# Fitting a nanobody to a Streptomyces LuxR family regulator

How can one binder satisfy a surface that mixes charged, polar and nonpolar chemistry? This site, on a putative LuxR family transcriptional regulator from Streptomyces, sets arginines and histidines among small and aliphatic helical residues, beside an acidic, proline-rich tail. Covering nonpolar atoms generally helps a complex form, but burying a charge without a partner is costly.

The binder is a 123-residue nanobody (VHH) whose binding loops are CDR1, CDR2 and CDR3. All structures and binding effects here are computed rather than measured, so they may be mistaken.

Target sequence: MGALTDTEHIVAGHVASGHSNPEIAARMYISRRTVGSHVSNILQKLGMTSRVELAAEVIRRRGLDEPPPPD

Starting nanobody: EVQLVESGGGLVQPGRSLTLSCAASGFTFVWKDVGWYRQAPGKQRELVAAIILVDLNYADSVKGRFTISRDNAKNSIYLQMNSLRPEDTALYYCAKWYFNTNGRFDESTVQYWGQGTQVTVSS

Predicted starting complex, target first:
Amino acid sequence: MGALTDTEHIVAGHVASGHSNPEIAARMYISRRTVGSHVSNILQKLGMTSRVELAAEVIRRRGLDEPPPPD
Amino acid sequence: EVQLVESGGGLVQPGRSLTLSCAASGFTFVWKDVGWYRQAPGKQRELVAAIILVDLNYADSVKGRFTISRDNAKNSIYLQMNSLRPEDTALYYCAKWYFNTNGRFDESTVQYWGQGTQVTVSS
């Protein structure tokens, strides 16, 4: 399983923020086809089948080994 | 050991530009909630700019003049400051918030602070 490239990390973050492929393409100044390829590659690398699973994984990974904020 | 190290501060004339850098060690900035605070003499520390996951946020006083960015390969964030004004004079701090602050991004939910880098805008 390959590590995510820098671009793939950025695309995954956008997916977790709820951005659509056209929105991601506009924000990153790349084509929608390229965004789709990134999403597909990320899903394959992480062993996932959907954008919902990807979004959940990003959220999970950003919280790994981190304490909750104090009350 | 976690460290946030700011650099790039200095003395500049009004209207000029500076770029601040913050490098992290002991954790990665990837997908983290991170940003810049500043504190002018005699004033409360205030949020300047933030990256919340991938979304950029700015204080009204710096919108259009300052740009925050993240470079995951260098594990760093940057603050590009253009059209600097005397009121931008402050000690600038890099900050990383705790995971899952329930949307509260204030000083009480900051997990790691840098030491600060001084920016002075004066004739």

Numbering is sequential along each chain and follows no antibody scheme. Each candidate is made by mutating the template, meaning the best nanobody so far.

## 1. V54H

Problem: True or false: V54H in CDR2 would boost the binder's predicted affinity for the target.

Solution: False; predicted affinity goes down, and the template keeps valine. V54 rests against G13 and H14 on a target helix, whereas the histidine variant cannot be placed reliably. Glycine lets a partner come close to the helix backbone, so a bulky ring may not fit.

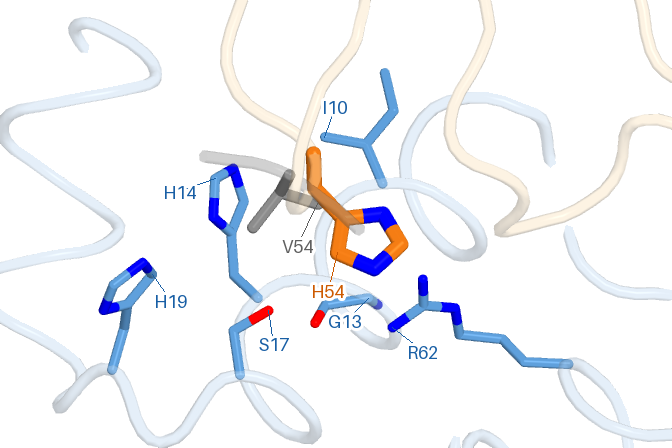
V54H near target G13, H14 and S17, with the old side chain in gray, the new one in orange and target residues in blue. These views use one predicted model apiece and draw its polar contacts as dashes; the text counts only contacts that most of the models share.

## 2. W31G

Problem: Is W31G in CDR1 expected to strengthen or weaken the complex?

Solution: It is expected to weaken it greatly, so W31 stays. This tryptophan lies against target L4, H9, A12, V58, R61 and R62. It also hydrogen-bonds to the backbone of H9, while its own backbone bonds to R62. The glycine variant has no dependable pose, but losing the broad indole ring probably removes an anchor.

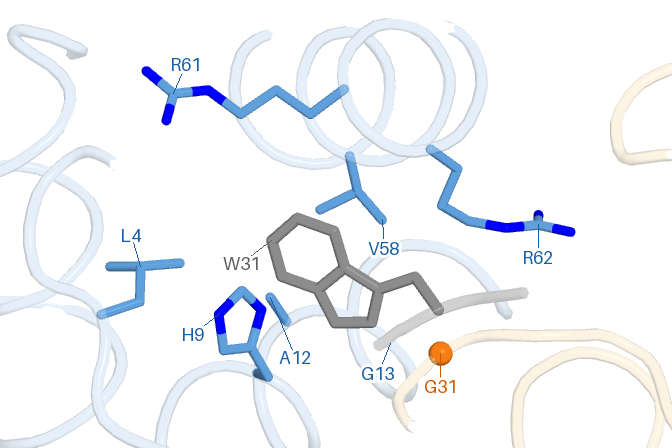
W31G among target L4, H9, A12, V58, R61 and R62.

## 3. L53D

Problem: Predict the direction in which L53D in CDR2 shifts affinity.

Solution: Downward; predicted affinity drops sharply, and the mutation is discarded. Binder L53 contacts target A16, S17 and R62. Aspartate could in principle pair with that arginine, but its placement is uncertain. The likely cost is stripping water from a charge where a nonpolar side chain normally sits.

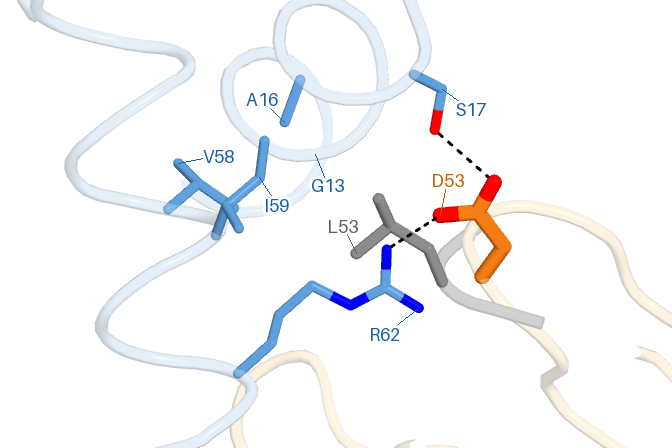
L53D with target A16, S17, V58 and R62.

## 4. W31D

Problem: Choose one label for W31D: beneficial, detrimental, or neutral.

Solution: Strongly detrimental in the prediction, so the template is unchanged. No trustworthy pose shows what replaces the tryptophan's contacts. Although target R61 and R62 are nearby, an acid fails here as glycine does, suggesting that the position depends on a large surface able to span target L4, A12 and V58.

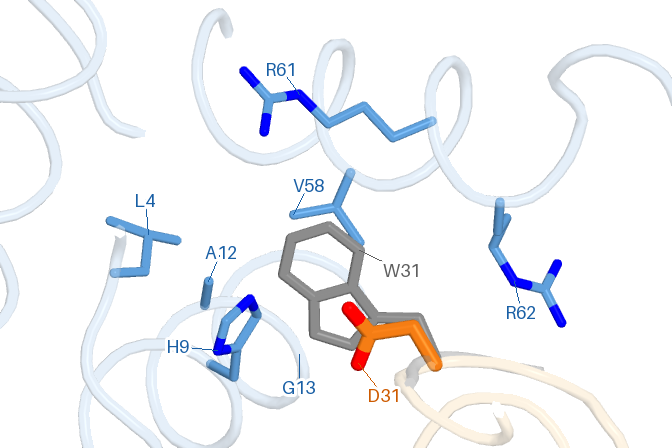
W31D, laid onto the template's pose, near target L4, H9, V58, R61 and R62.

## 5. D33Q/F99M

Problem: True or false: D33Q/F99M, in CDR1 and CDR3, would raise computed affinity.

Solution: False; computed affinity falls, and neither mutation is kept. Binder D33 forms a salt bridge with target R62, and binder F99 leans on target R62, G63 and E66. Glutamine removes a charge and methionine removes a ring. Either loss could matter, and this double mutant, which has no reliable pose, cannot separate them.

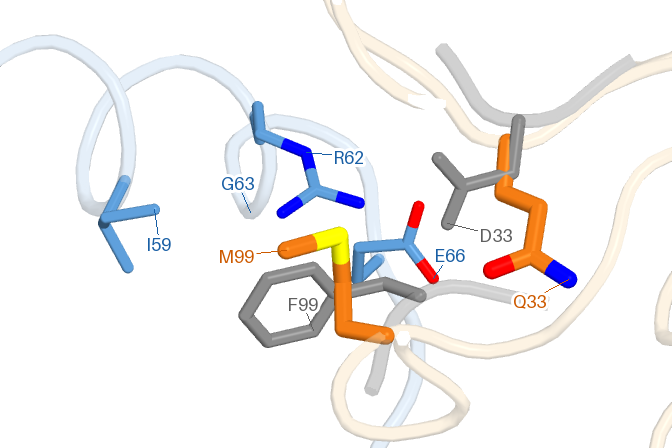
D33Q/F99M beside target I59, R62, G63 and E66.

## 6. L53I

Problem: Does L53I strengthen or weaken the modelled complex?

Solution: It strengthens the modelled complex, and L53I enters the template. Leucine touches target A16, S17 and R62, while isoleucine touches G13 and R62. Branching nearer the backbone may seat the same nonpolar bulk more snugly against the helix. The gain comes even though binder K32 loses its salt bridge to target E66 in this model.

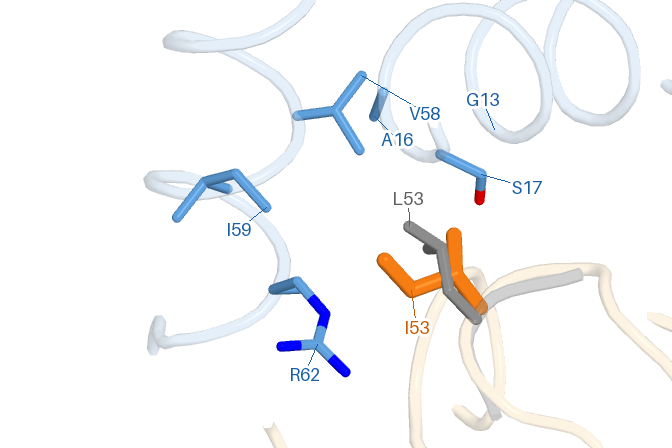
L53I with target G13, A16, S17 and R62.

## 7. I52T

Problem: Predict which way I52T in CDR2 moves affinity.

Solution: Downward; affinity is predicted to drop, so I52 remains. Isoleucine only grazes target S17, and threonine makes no lasting contact, while binder Y98 gains contact with target P67. These contacts do not explain the decline. Isoleucine may help support the shape of CDR2.

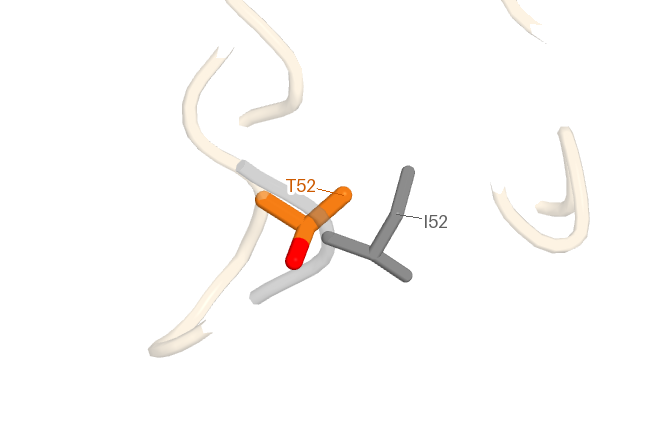
I52T, with no target residue close enough to be drawn.

## 8. D33E

Problem: Is D33E best labelled beneficial, detrimental, or neutral?

Solution: Detrimental, as computed, and the template keeps D33. Both acids form a salt bridge with target R62. The variant even adds packing from binder W31 to that arginine and a hydrogen bond from binder K32 to its backbone. The contacts leave the loss unexplained, though the longer glutamate may be costlier to hold in place.

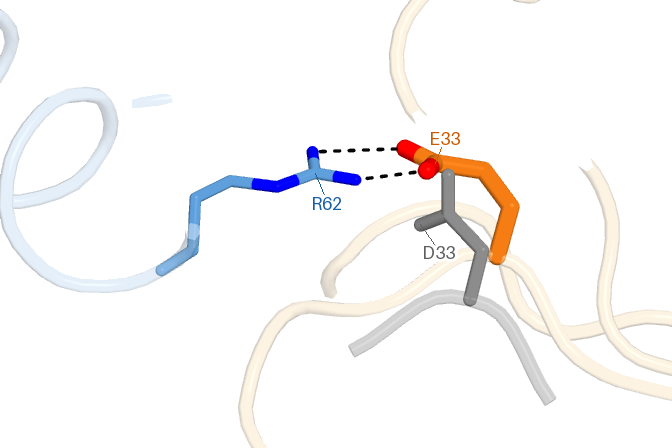
D33E beside target R62.

## 9. F99V

Problem: True or false: F99V would boost predicted affinity.

Solution: True; predicted affinity rises greatly, and F99V joins L53I in the template. Just before this mutation, phenylalanine contacts only target R62. Valine reaches both R62 and E66, and neighbouring binder Y98 gains contact with target P67. A compact, branched side chain plausibly lets CDR3 settle closer to the target's tail.

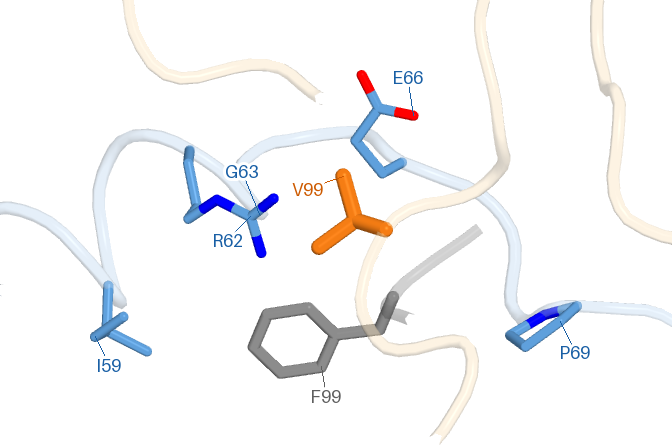
F99V near target R62, G63, E66 and P69.

## 10. N100W

Problem: Is N100W in CDR3 predicted to strengthen or weaken the complex?

Solution: Neither; the prediction is about level, so N100 stays. Asparagine brushes target R62 and P69. Tryptophan lies against target P69 and P70, and the backbone of binder V99 gains a hydrogen bond to target E66. However, binder Y98 loses those same prolines, and binder Q111 loses target P67. The new ring appears to trade one set of contacts for another.

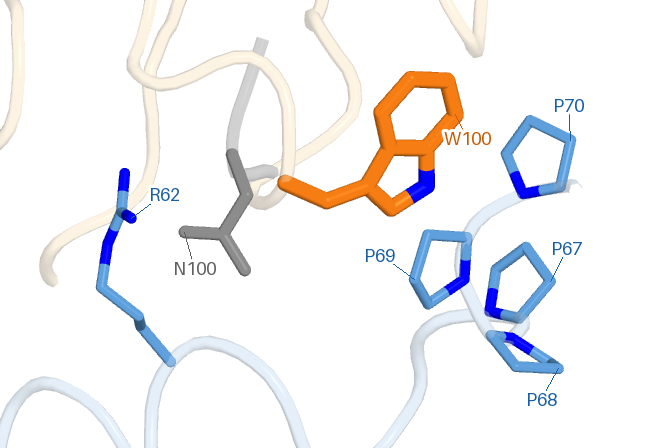
N100W alongside target R62, P67, P68, P69 and P70.

## 11. D55Y

Problem: Predict the direction in which D55Y in CDR2 shifts affinity.

Solution: Downward; computed affinity drops steeply, and D55 is retained. Aspartate hydrogen-bonds to target H19 and forms a salt bridge with target R27. Tyrosine touches both residues but makes neither polar interaction. This patch seems to value charge pairing and hydrogen bonding above added surface.

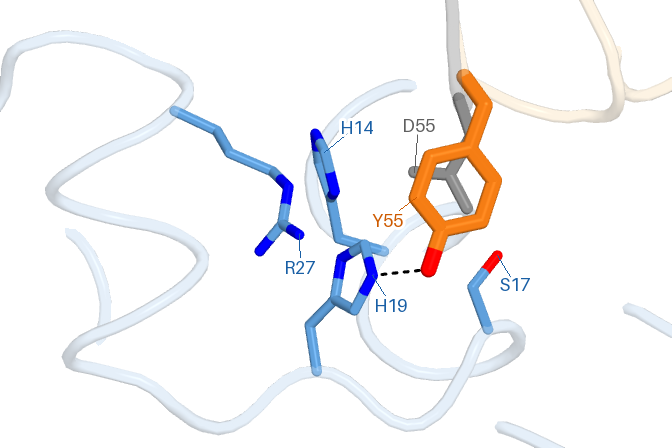
D55Y with target H14, S17, H19 and R27.

## 12. V54S/N102D

Problem: Choose one label for V54S/N102D, in CDR2 and CDR3: beneficial, detrimental, or neutral.

Solution: Beneficial in the prediction, and both mutations enter the template. Serine keeps valine's contacts with target G13 and H14, adds contact with I10 and hydrogen-bonds to the I10 backbone. Binder K32 also gains packing against target E66. Binder residue 102 has no persistent target contact in either form. Serine offers the more visible explanation, but neither mutation is tested alone, so the credit belongs to the pair.

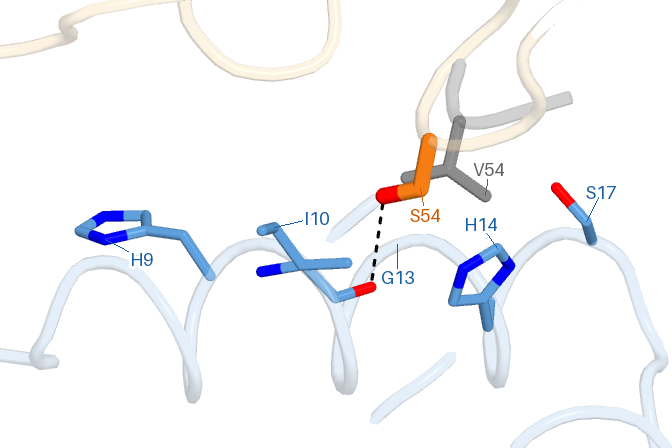
V54S beside target I10, G13 and H14.

## 13. K32Q

Problem: True or false: K32Q in CDR1 would increase modelled affinity.

Solution: False; modelled affinity goes far down, so K32 stays. In the current template, lysine lies along target R62 and E66 and again has its salt bridge to E66. The glutamine variant yields no convincing pose. Losing the positive charge opposite the acidic tail is a reasonable explanation.

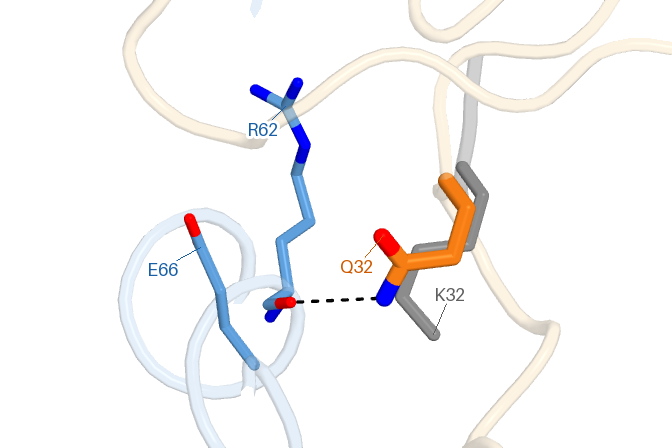
K32Q near target R62 and E66.

## 14. S54V/V99G

Problem: Does S54V/V99G strengthen or weaken the predicted complex?

Solution: It weakens the predicted complex severely, and both mutations are dropped. Valine at 54 retains target G13 and H14 but gives up I10 and its hydrogen bond. Glycine at 99 exchanges packing against target R62 and E66 for a backbone hydrogen bond to E66. Elsewhere, binder K32 loses its packing and salt bridge with E66, and binder D55 its packing against target H19. The damage cannot be assigned to either mutation alone.

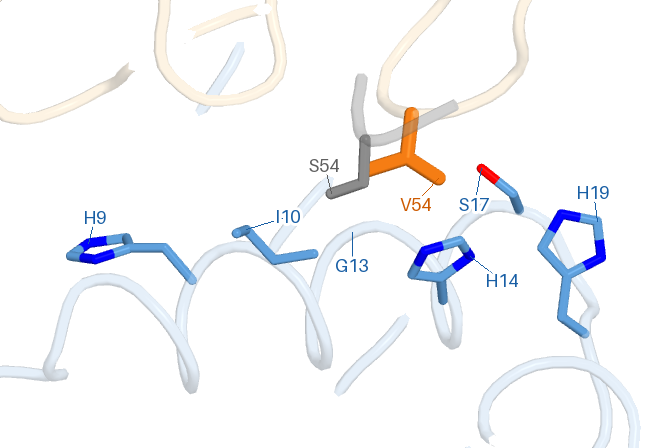
S54V with target I10, G13, H14 and H19.

## 15. I53L

Problem: Predict which way I53L shifts affinity in the present template.

Solution: Downward; affinity is expected to drop, so I53 remains. Leucine returns to target A16 and S17, keeps R62 and leaves G13, while binder Q111 loses contact with target P67. This agrees with candidate 6 and suggests that the preference for isoleucine's shape survives the intervening mutations.

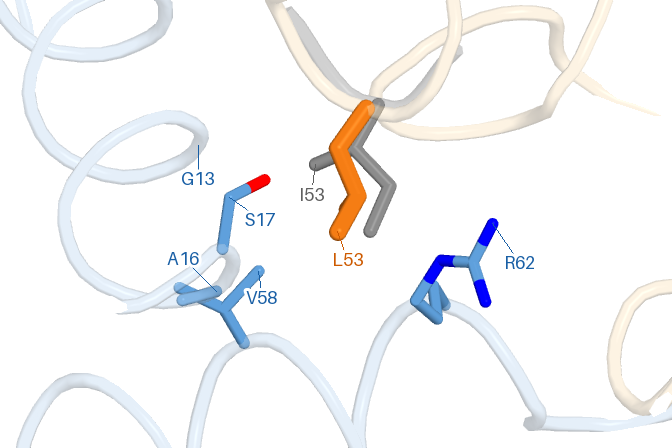
I53L among target G13, A16, S17, V58 and R62.

## 16. I53Q

Problem: Which label fits I53Q: beneficial, detrimental, or neutral?

Solution: Highly detrimental, by prediction, and the template stands. Glutamine gives up isoleucine's packing against target G13 and R62 and merely skims H14, S17 and H19. Binder W31 gains contact with target R62, but binder S54 loses its packing and hydrogen bond with target I10, and binder D55 its hydrogen bond to H19. Together with L53D, this suggests that a nonpolar residue here helps seat CDR2.

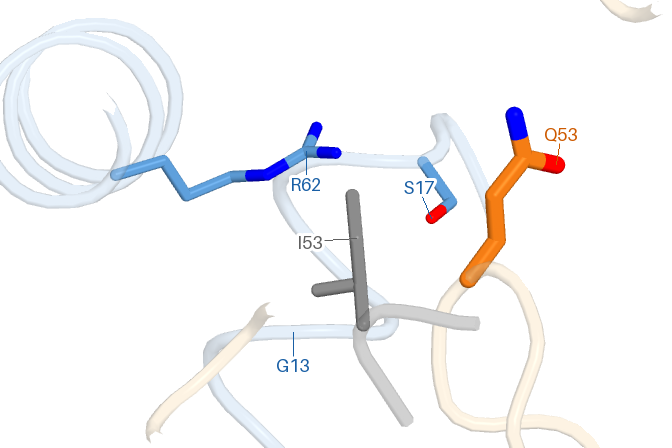
I53Q near target G13, S17 and R62.

## 17. S54I

Problem: True or false: S54I would improve computed affinity.

Solution: False; computed affinity falls a long way, and S54 is kept. Isoleucine still touches target I10, G13 and H14, but it has no hydroxyl to bond with the I10 backbone. Binder D55 also loses packing against target H19. Given the histidine and valine results, both small size and a hydrogen bond probably matter here.

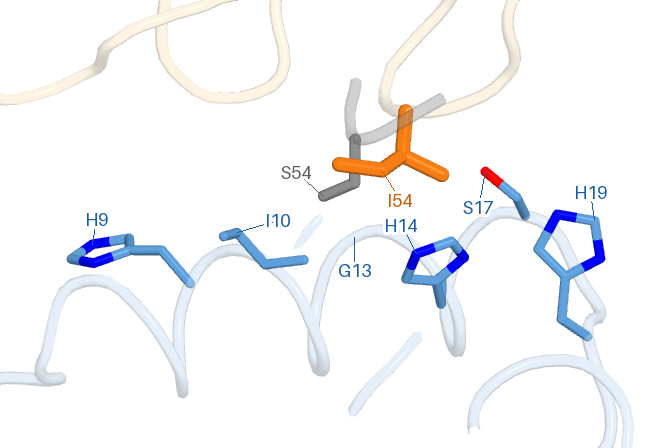
S54I beside target I10, G13, H14 and H19.

## 18. R104S

Problem: Is R104S in CDR3 expected to strengthen or weaken the complex?

Solution: It is expected to weaken it, so R104 stays. Arginine makes only glancing contact with target P70, and serine has no stable contact. So small a difference hardly explains the result. Longer-range attraction to the acidic tail or an effect on loop shape is possible.

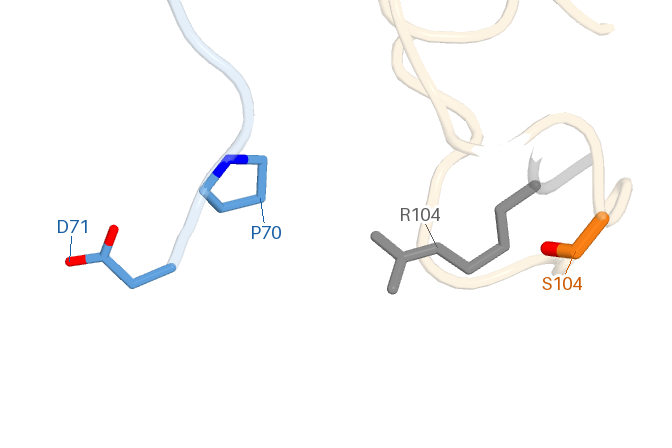
R104S near target P70 and D71.

## 19. V99W

Problem: Predict the direction in which V99W shifts affinity.

Solution: Downward; predicted affinity drops heavily, and V99 remains. Tryptophan still touches target E66 but replaces packing against R62 with a backbone hydrogen bond. Binder K32 gains a salt bridge to target D65, while binder Y98 loses target P67. That proline contact appears when valine replaces phenylalanine, so large rings at 99 may hold CDR3 in a less favorable position.

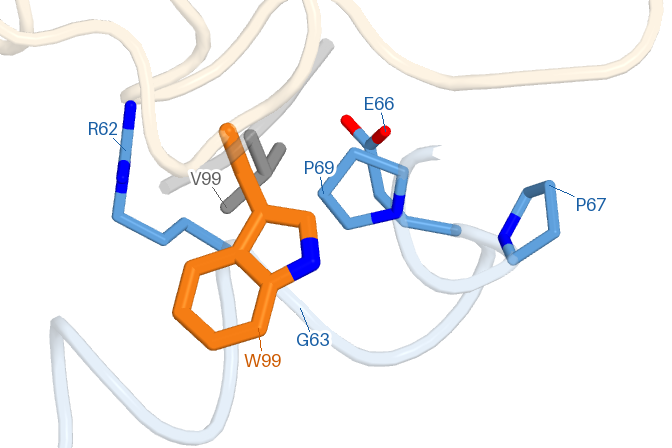
V99W with target R62, G63, E66, P67 and P69.

## What this target wants from a binder

The best design is candidate 12, which carries L53I/V54S/F99V/N102D. It is predicted to bind far better than the starting nanobody, and its interface is modelled with confidence.

Final nanobody: EVQLVESGGGLVQPGRSLTLSCAASGFTFVWKDVGWYRQAPGKQRELVAAIIISDLNYADSVKGRFTISRDNAKNSIYLQMNSLRPEDTALYYCAKWYVNTDGRFDESTVQYWGQGTQVTVSS

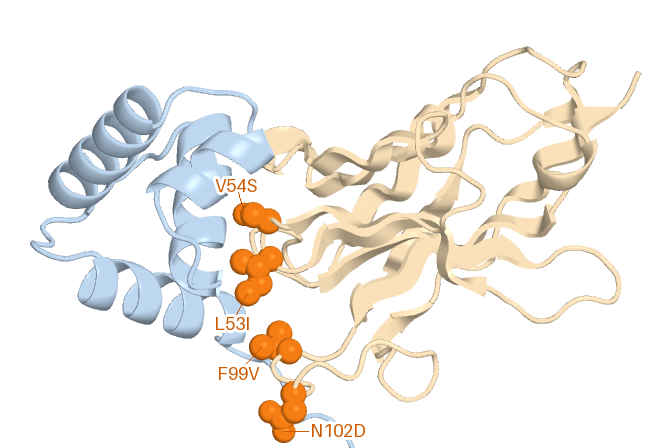
The whole final complex, with the target in pale blue, the binder in pale orange and the side chains that differ from the start as orange spheres.

The predictions favor a large aromatic anchor at binder position 31, where tryptophan spans target L4, H9, A12, V58 and R61. Around it they favor matched charges: binder K32 with target E66, binder D33 with target R62, and binder D55 with target R27. Binder V30 on target H9 and binder K96 paired with target E66 also belong to the interface, though neither is tested.

In CDR2, the predictions favor nonpolar isoleucine at 53 and a small hydrogen-bonding serine at 54, the latter adopted together with N102D. In CDR3, they favor compact valine at 99, with binder Y98 and Q111 lying along the target's prolines.

The changes to avoid, by the same predictions, are removing the ring at binder position 31, neutralizing 32 or 55, lengthening the acid at 33, making 53 polar, and adding bulk at 54 or 99. Binder I52 and R104 are also best retained despite their faint contacts. Across this site, the predictions favor side chains of matching size and chemistry over those that simply offer more surface.